Side-chain changes in a nanobody against a bacterial DUF1871 protein

The target is a bacterial DUF1871 domain-containing protein, possibly a single domain of it: MEKFTLYEKIKAILNEWDPIGVYSRESLNGWPEWPDDEYTSYIGGLINLIELNATEEDFFDYLWEVETKHIGMPGNRENTTTHAKKIKNLTK

The starting nanobody, numbered sequentially along its chain: QVQLQESGGGLVQAGGSLRLSCAASGSIDSKSWMGWYRQAPGKQREFVAISNIPISLPAGSVKGRFTISRDNAKNTVYLQMNSLEPEDTAVYYCNVFRDFESYWGQGTQVTVSA

Modelled complex:
Amino acid sequence: MEKFTLYEKIKAILNEWDPIGVYSRESLNGWPEWPDDEYTSYIGGLINLIELNATEEDFFDYLWEVETKHIGMPGNRENTTTHAKKIKNLTK
Amino acid sequence: QVQLQESGGGLVQAGGSLRLSCAASGSIDSKSWMGWYRQAPGKQREFVAISNIPISLPAGSVKGRFTISRDNAKNTVYLQMNSLEPEDTAVYYCNVFRDFESYWGQGTQVTVSA
Repeated sequence: MEKFTLYEKIKAILNEWDPIGVYSRESLNGWPEWPDDEYTSYIGGLINLIELNATEEDFFDYLWEVETKHIGMPGNRENTTTHAKKIKNLTK
Repeated sequence: QVQLQESGGGLVQAGGSLRLSCAASGSIDSKSWMGWYRQAPGKQREFVAISNIPISLPAGSVKGRFTISRDNAKNTVYLQMNSLEPEDTAVYYCNVFRDFESYWGQGTQVTVSA
């Protein structure tokens, strides 16, 4: 997969994951132009995990670390599991 | 271009410890992801650990036993391996990911005897 395409697919998954909620209807307040780069600093690590043949659990642990320790949110296991699986599926 | 050199592998008894080093011949900045993977004969590569400040994350299979750290002044990443088990026997490789480019080391053998 071309690296630009992989980067953009991961970016879309992370914006859907959105643990802070910055892209929710309430957070946008009718501003459709909110920058789509809230989570882009984490994409490099996910690309590296893909190249290192990480498991779905490893993707979950990465996103969980970002969500609970780096961002400081309580964590949403169902949402994080769903999106870790989507990222792992990019390796097919 | 980044060139990587692993060191610190060897033979160790189960329960022992090793510290692997990976020195890079190029700048490693806060935007560079550095990691370790391993490969045993006949198996697919297995993620071991990654680091990019502030995130340091071991693989689930080695959590609590392996710790990744980095020294940007020395362009070096370390893998501290404790409580080694025979199942940890593999060639250990480091990698660097930066600016959409991946760089791979040549590997260092780790052998854990019962």

Every structure and outcome here is a computed prediction, and no binding has been measured.

1. With glutamine in place of the binder's Trp33, tryptophan in place of Phe100 and methionine in place of Glu101, the target is predicted to find a far looser partner. In the template, meaning the best design so far, Trp33 of CDR1 lies against target Gly44, Gly45, Asn48 and Tyr62. Glycines leave room for a broad ring, which glutamine probably cannot replace. However, the candidate has no reliable pose, and the three changes cannot be separated.

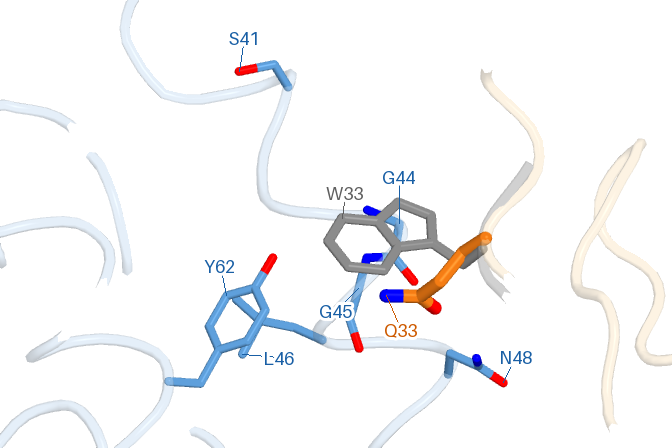
Glutamine in place of Trp33, overlaid on the template's pose near target Gly44, Gly45, Asn48 and Tyr62, with the old side chain gray, the new orange and target residues blue. Dashes in these pictures mark polar contacts in a single prediction; some don't hold up in repeat predictions, and the text doesn't count them.

2. Next comes arginine in place of the binder's Phe97, in CDR3. This candidate is predicted to bind far more weakly than the template, and its position is uncertain. The phenyl ring covers target Gly44, Ile47 and Asn48, a helical patch that probably suits a flat, nonpolar group better than a flexible, charged one.

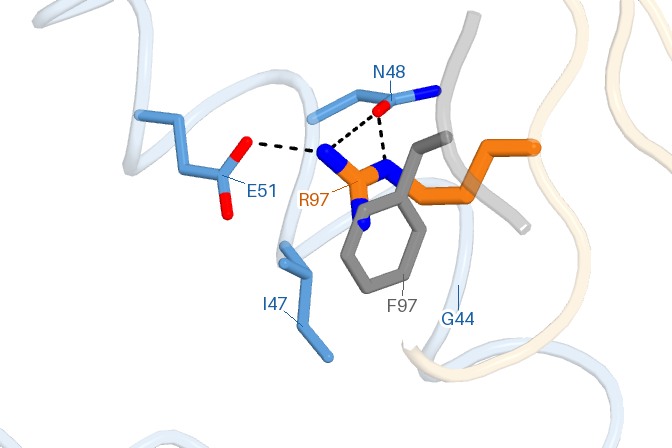
Arginine in place of Phe97, near target Gly44, Ile47 and Asn48.

3. Consider arginine in place of the binder's Ile50, alanine in place of Pro54 and leucine in place of Glu101. Together they severely impair predicted binding, leaving no dependable pose. Ile50 of CDR2 nestles against target Gly45, Leu49 and Tyr62, while Pro54 meets target His70. Burying a charge at position 50 could be costly, though it is not tested alone.

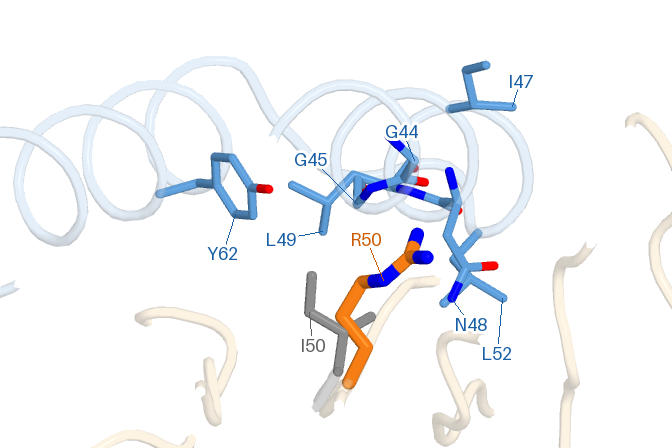
Arginine in place of Ile50, overlaid on the template's pose near target Gly45, Leu49 and Tyr62.

4. The verdict on valine in place of the binder's Ile55 is greatly reduced predicted binding. This CDR2 isoleucine rests on target Tyr42 and Tyr62. Valine is one carbon shorter and may not reach them well, but the candidate cannot be placed firmly enough to tell.

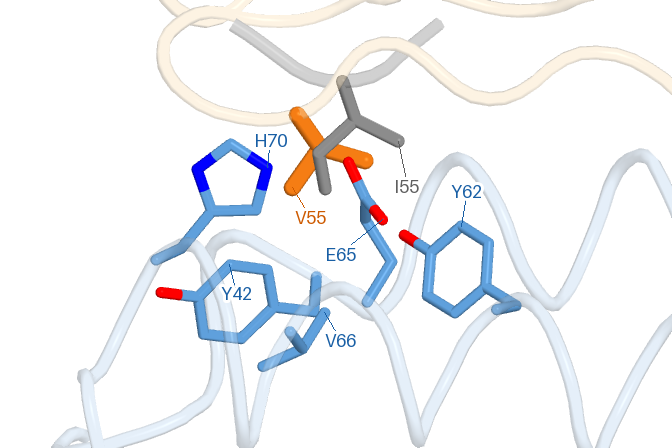
Valine in place of Ile55, near target Tyr42 and Tyr62.

5. For glycine in place of the binder's Trp33, tyrosine in place of Phe97 and glycine in place of Glu101, predicted affinity is sharply down, with no settled pose. Glycine removes the entire ring that covers the target's two glycines, and tyrosine adds a hydroxyl near target Ile47. Either could matter, as could a floppier CDR3.

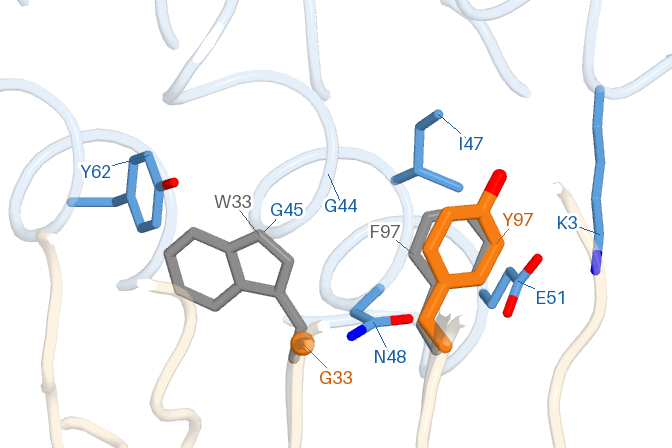
Tyrosine in place of Phe97 and glycine in place of Trp33, near target Gly44, Gly45, Ile47 and Tyr62.

6. Computationally, the binder carrying tryptophan in place of Phe97, isoleucine in place of Phe100 and lysine in place of Glu101 compares very unfavorably with the template. Phe100 ordinarily leans on target Lys3 and Tyr7, and Glu101 grazes Lys3. Reversing that charge might repel the target's lysine, but without a trustworthy pose the cause stays open.

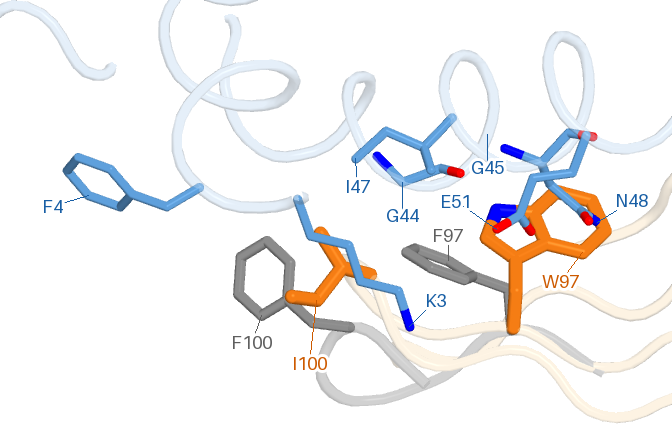
Tryptophan in place of Phe97 and isoleucine in place of Phe100, overlaid on the template's pose near target Lys3, Phe4, Ile47 and Asn48.

7. If isoleucine goes in place of the binder's Leu57, the target is expected to find a much looser partner, with no clear docking position. This CDR2 leucine sits against target Asp61 and Tyr62. Isoleucine is the same size but branches nearer the backbone, so shape probably matters here as well as greasiness.

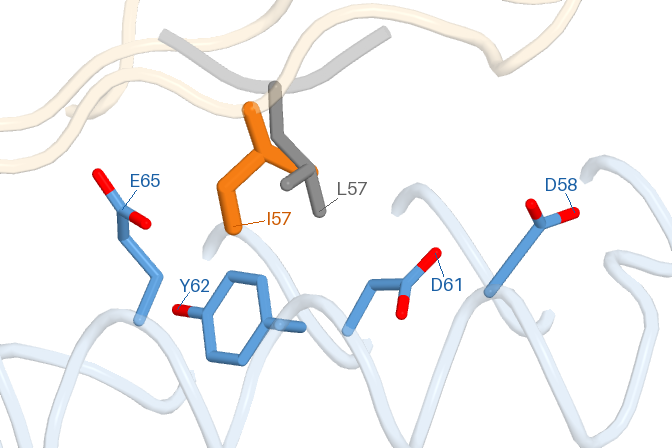
Isoleucine in place of Leu57, near target Asp61 and Tyr62.

8. Now take leucine in place of the binder's Gly35, lysine in place of Phe97 and leucine in place of Phe100. Modelled binding is far weaker than the template's, and the pose is unreliable. Gly35 just brushes target Asn48 and Leu52, so a side chain might crowd them. Lysine also repeats the exchange of ring for charge seen in candidate 2.

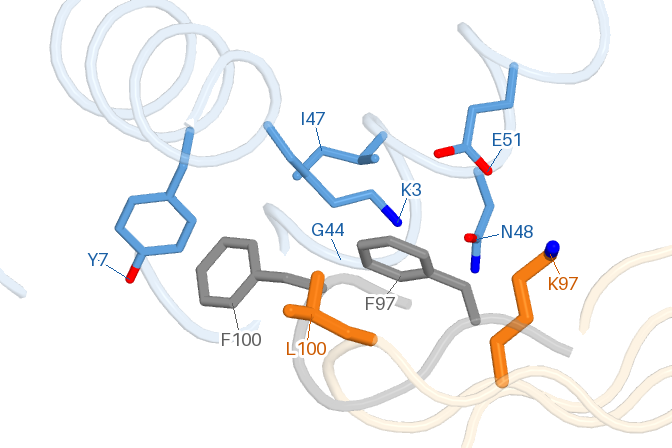
Lysine in place of Phe97 and leucine in place of Phe100, near target Lys3, Tyr7, Ile47 and Asn48.

9. Consider valine in place of the binder's Ile55, leucine in place of Asn95 and methionine in place of Phe97. They badly impair predicted binding and yield no credible pose. Asn95 of CDR3 touches target Leu52 and hydrogen-bonds to target Asn48, a bond leucine's side chain cannot make. Since the valine is already harmful alone, this says little about the other two changes.

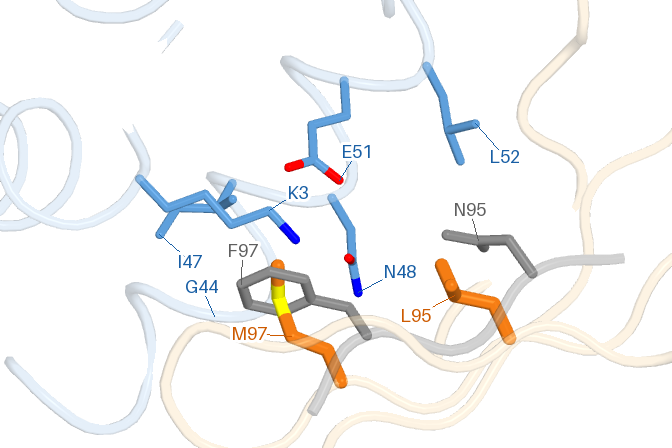
Methionine in place of Phe97 and leucine in place of Asn95, near target Ile47, Asn48 and Leu52.

10. The verdict on asparagine in place of the binder's Gly35, valine in place of Ala59 and tryptophan in place of Phe97 is much reduced predicted binding. Ala59 only skims target Asp58. All three changes add bulk at or beside the interface, so crowding is plausible, though the pose is too uncertain to show it.

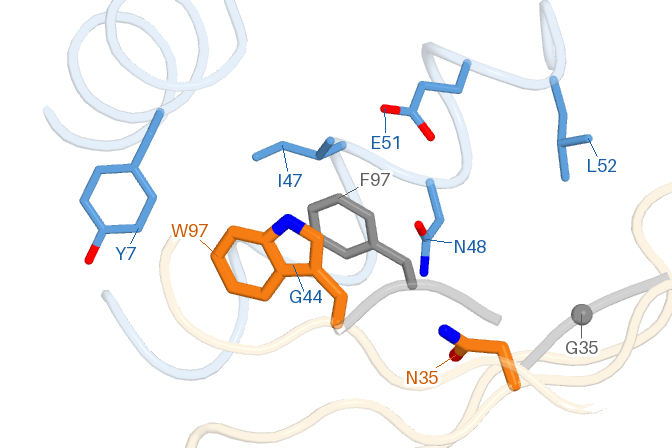
Tryptophan in place of Phe97 and asparagine in place of Gly35, near target Ile47, Asn48 and Leu52.

11. For phenylalanine in place of the binder's Ile55, predicted affinity is sharply up. The ring gives up target Tyr42, keeps Tyr62 and reaches Glu65, Val66 and His70 along the same helix. Set beside the valine result, this suggests that the site rewards a nonpolar side chain with longer reach. This candidate becomes the template.

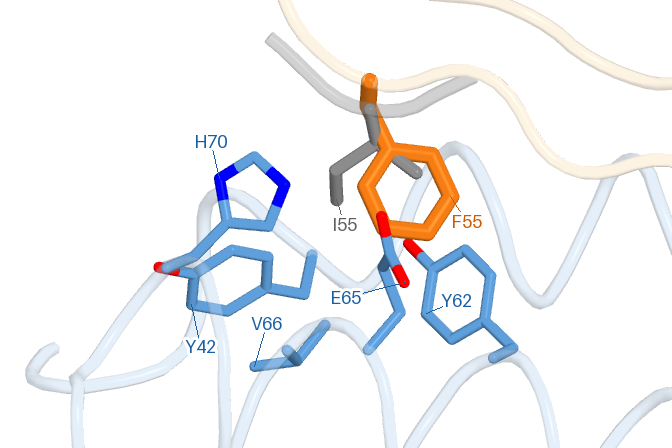
Phenylalanine in place of Ile55, near target Tyr42, Tyr62, Glu65, Val66 and His70.

12. Computationally, the binder carrying glutamine in place of Ile50 fares far worse than the new template and has no convincing pose. Ile50 here presses on target Leu49. Both glutamine and the earlier arginine put polar groups against that leucine, which suggests that the position needs a hydrophobic residue.

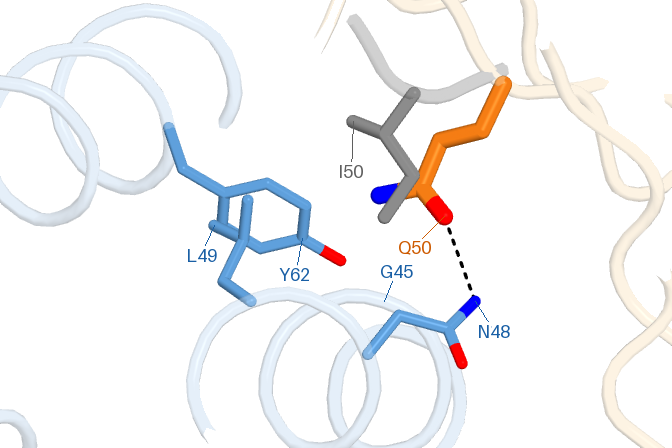
Glutamine in place of Ile50, near target Gly45, Leu49 and Tyr62.

13. With aspartate in place of the binder's Pro54 and proline in place of Ser56, the target is predicted to find a tighter partner. Position 54 grazes target His70 before and after, while position 56 loses its faint touch on target Glu65. Elsewhere, binder Leu57 gains target Leu49 and binder Phe100 loses target Phe4. The direct contacts do not explain the gain, although moving the proline may reshape CDR2. Both changes enter the template.

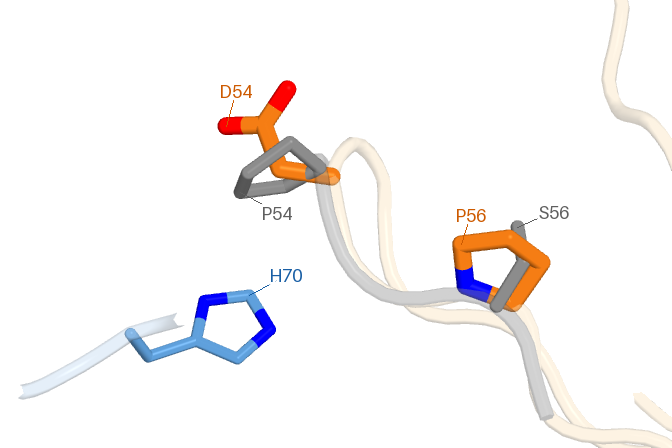
Aspartate in place of Pro54 and proline in place of Ser56, with target His70.

14. Next come methionine in place of the binder's Phe55, glutamine in place of Arg98 and leucine in place of Phe100. This candidate is predicted to bind more strongly than the template. Methionine, long and nonpolar, keeps target Tyr62, Glu65, Val66 and His70. Position 98 makes no lasting contact either way, and Leu100 retains target Tyr7 but lets go of Lys3. The contacts offer no clear reason for the improvement, and all three changes are carried forward together.

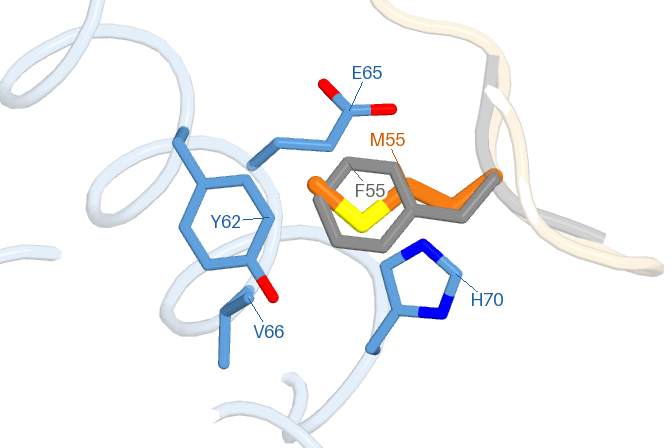
Methionine in place of Phe55, near target Tyr62, Glu65, Val66 and His70.

15. Consider threonine in place of the binder's Phe97. It severely impairs predicted binding. Threonine hydrogen-bonds to target Asn48 but abandons the ring's packing on Lys3, Gly44, Ile47 and Asn48. Binder Leu100 picks up target Lys3, including a backbone hydrogen bond, while binder Asn95 slips off target Leu52. The new bonds apparently cannot repay the lost surface.

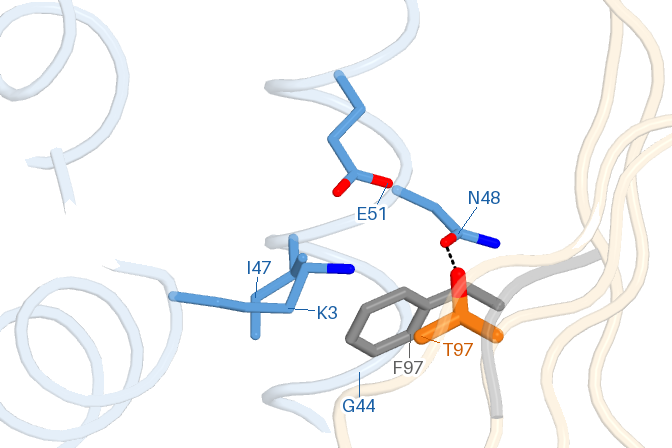
Threonine in place of Phe97, near target Lys3, Gly44, Ile47 and Asn48.

16. The verdict on proline in place of the binder's Trp33 is greatly reduced predicted binding. Proline still meets target Gly44 and Gly45 but falls short of Asn48 and Tyr62. Binder Ile50 shifts from Tyr62 to Asn48, binder Phe97 loses Asn48, and binder Asn52 gains a hydrogen bond to Tyr62. The large indole ring seems to both cover the target and support its neighbors.

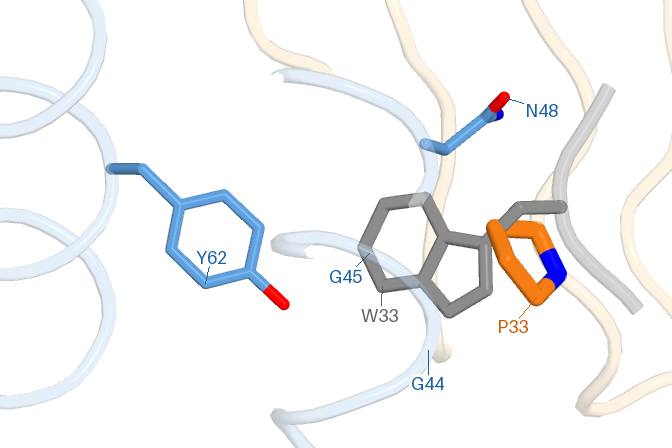
Proline in place of Trp33, near target Gly44, Gly45, Asn48 and Tyr62.

17. For asparagine in place of the binder's Met55 and arginine in place of Asn95, predicted affinity is sharply down, with no reliable pose. Asparagine is short and polar for the patch around target Val66, and arginine is bulky for the spot beside target Asn48 and Leu52. Either could be responsible.

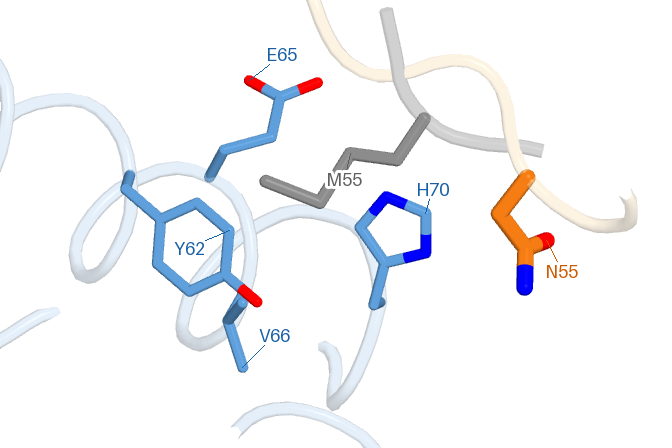
Asparagine in place of Met55, overlaid on the template's pose near target Tyr62, Glu65, Val66 and His70.

The best design is candidate 14, which carries Asp54, Met55, Pro56, Gln98 and Leu100. It has a confidently modelled interface and is predicted to bind far better than the start: QVQLQESGGGLVQAGGSLRLSCAASGSIDSKSWMGWYRQAPGKQREFVAISNIDMPLPAGSVKGRFTISRDNAKNTVYLQMNSLEPEDTAVYYCNVFQDLESYWGQGTQVTVSA

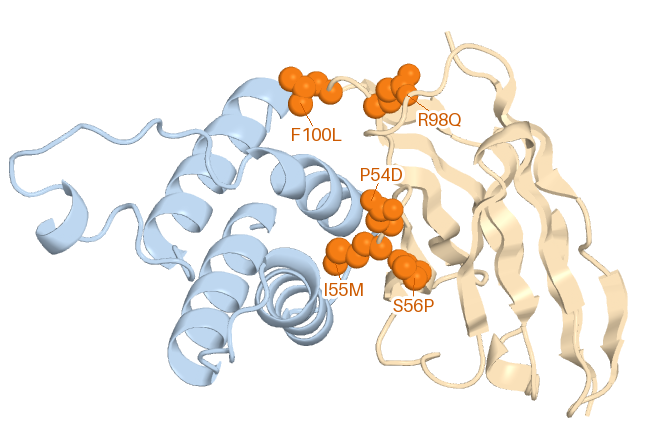
The final complex, with the target pale blue, the binder pale orange and side chains that differ from the start as orange spheres.

The predictions favor broad, closely fitted nonpolar cover on this target's helices. On the binder, that means tryptophan at 33 over target Gly44 and Gly45, phenylalanine at 97 over target Ile47 and Asn48, isoleucine at 50 against target Leu49, and leucine at 57 beside target Tyr62. Position 55 gives the clearest gain and favors a long nonpolar residue, phenylalanine or methionine, reaching target Val66 and His70. Leucine at 100 can serve against target Tyr7.

The binder's framework residues Tyr37, Arg45, Phe47 and Trp104 surround target Leu52, and hydrogen bonds join binder Asn95 to target Asn48, Ser102 to target Lys3 and Glu51, and Gly60 to target Asp58. None of these is changed alone, so their importance is inferred from the modelled contacts. The predictions argue against shrinking positions 33 or 55, putting polar or charged groups at 50 or 97, branching position 57 near the backbone, and trading broad packing for a hydrogen bond.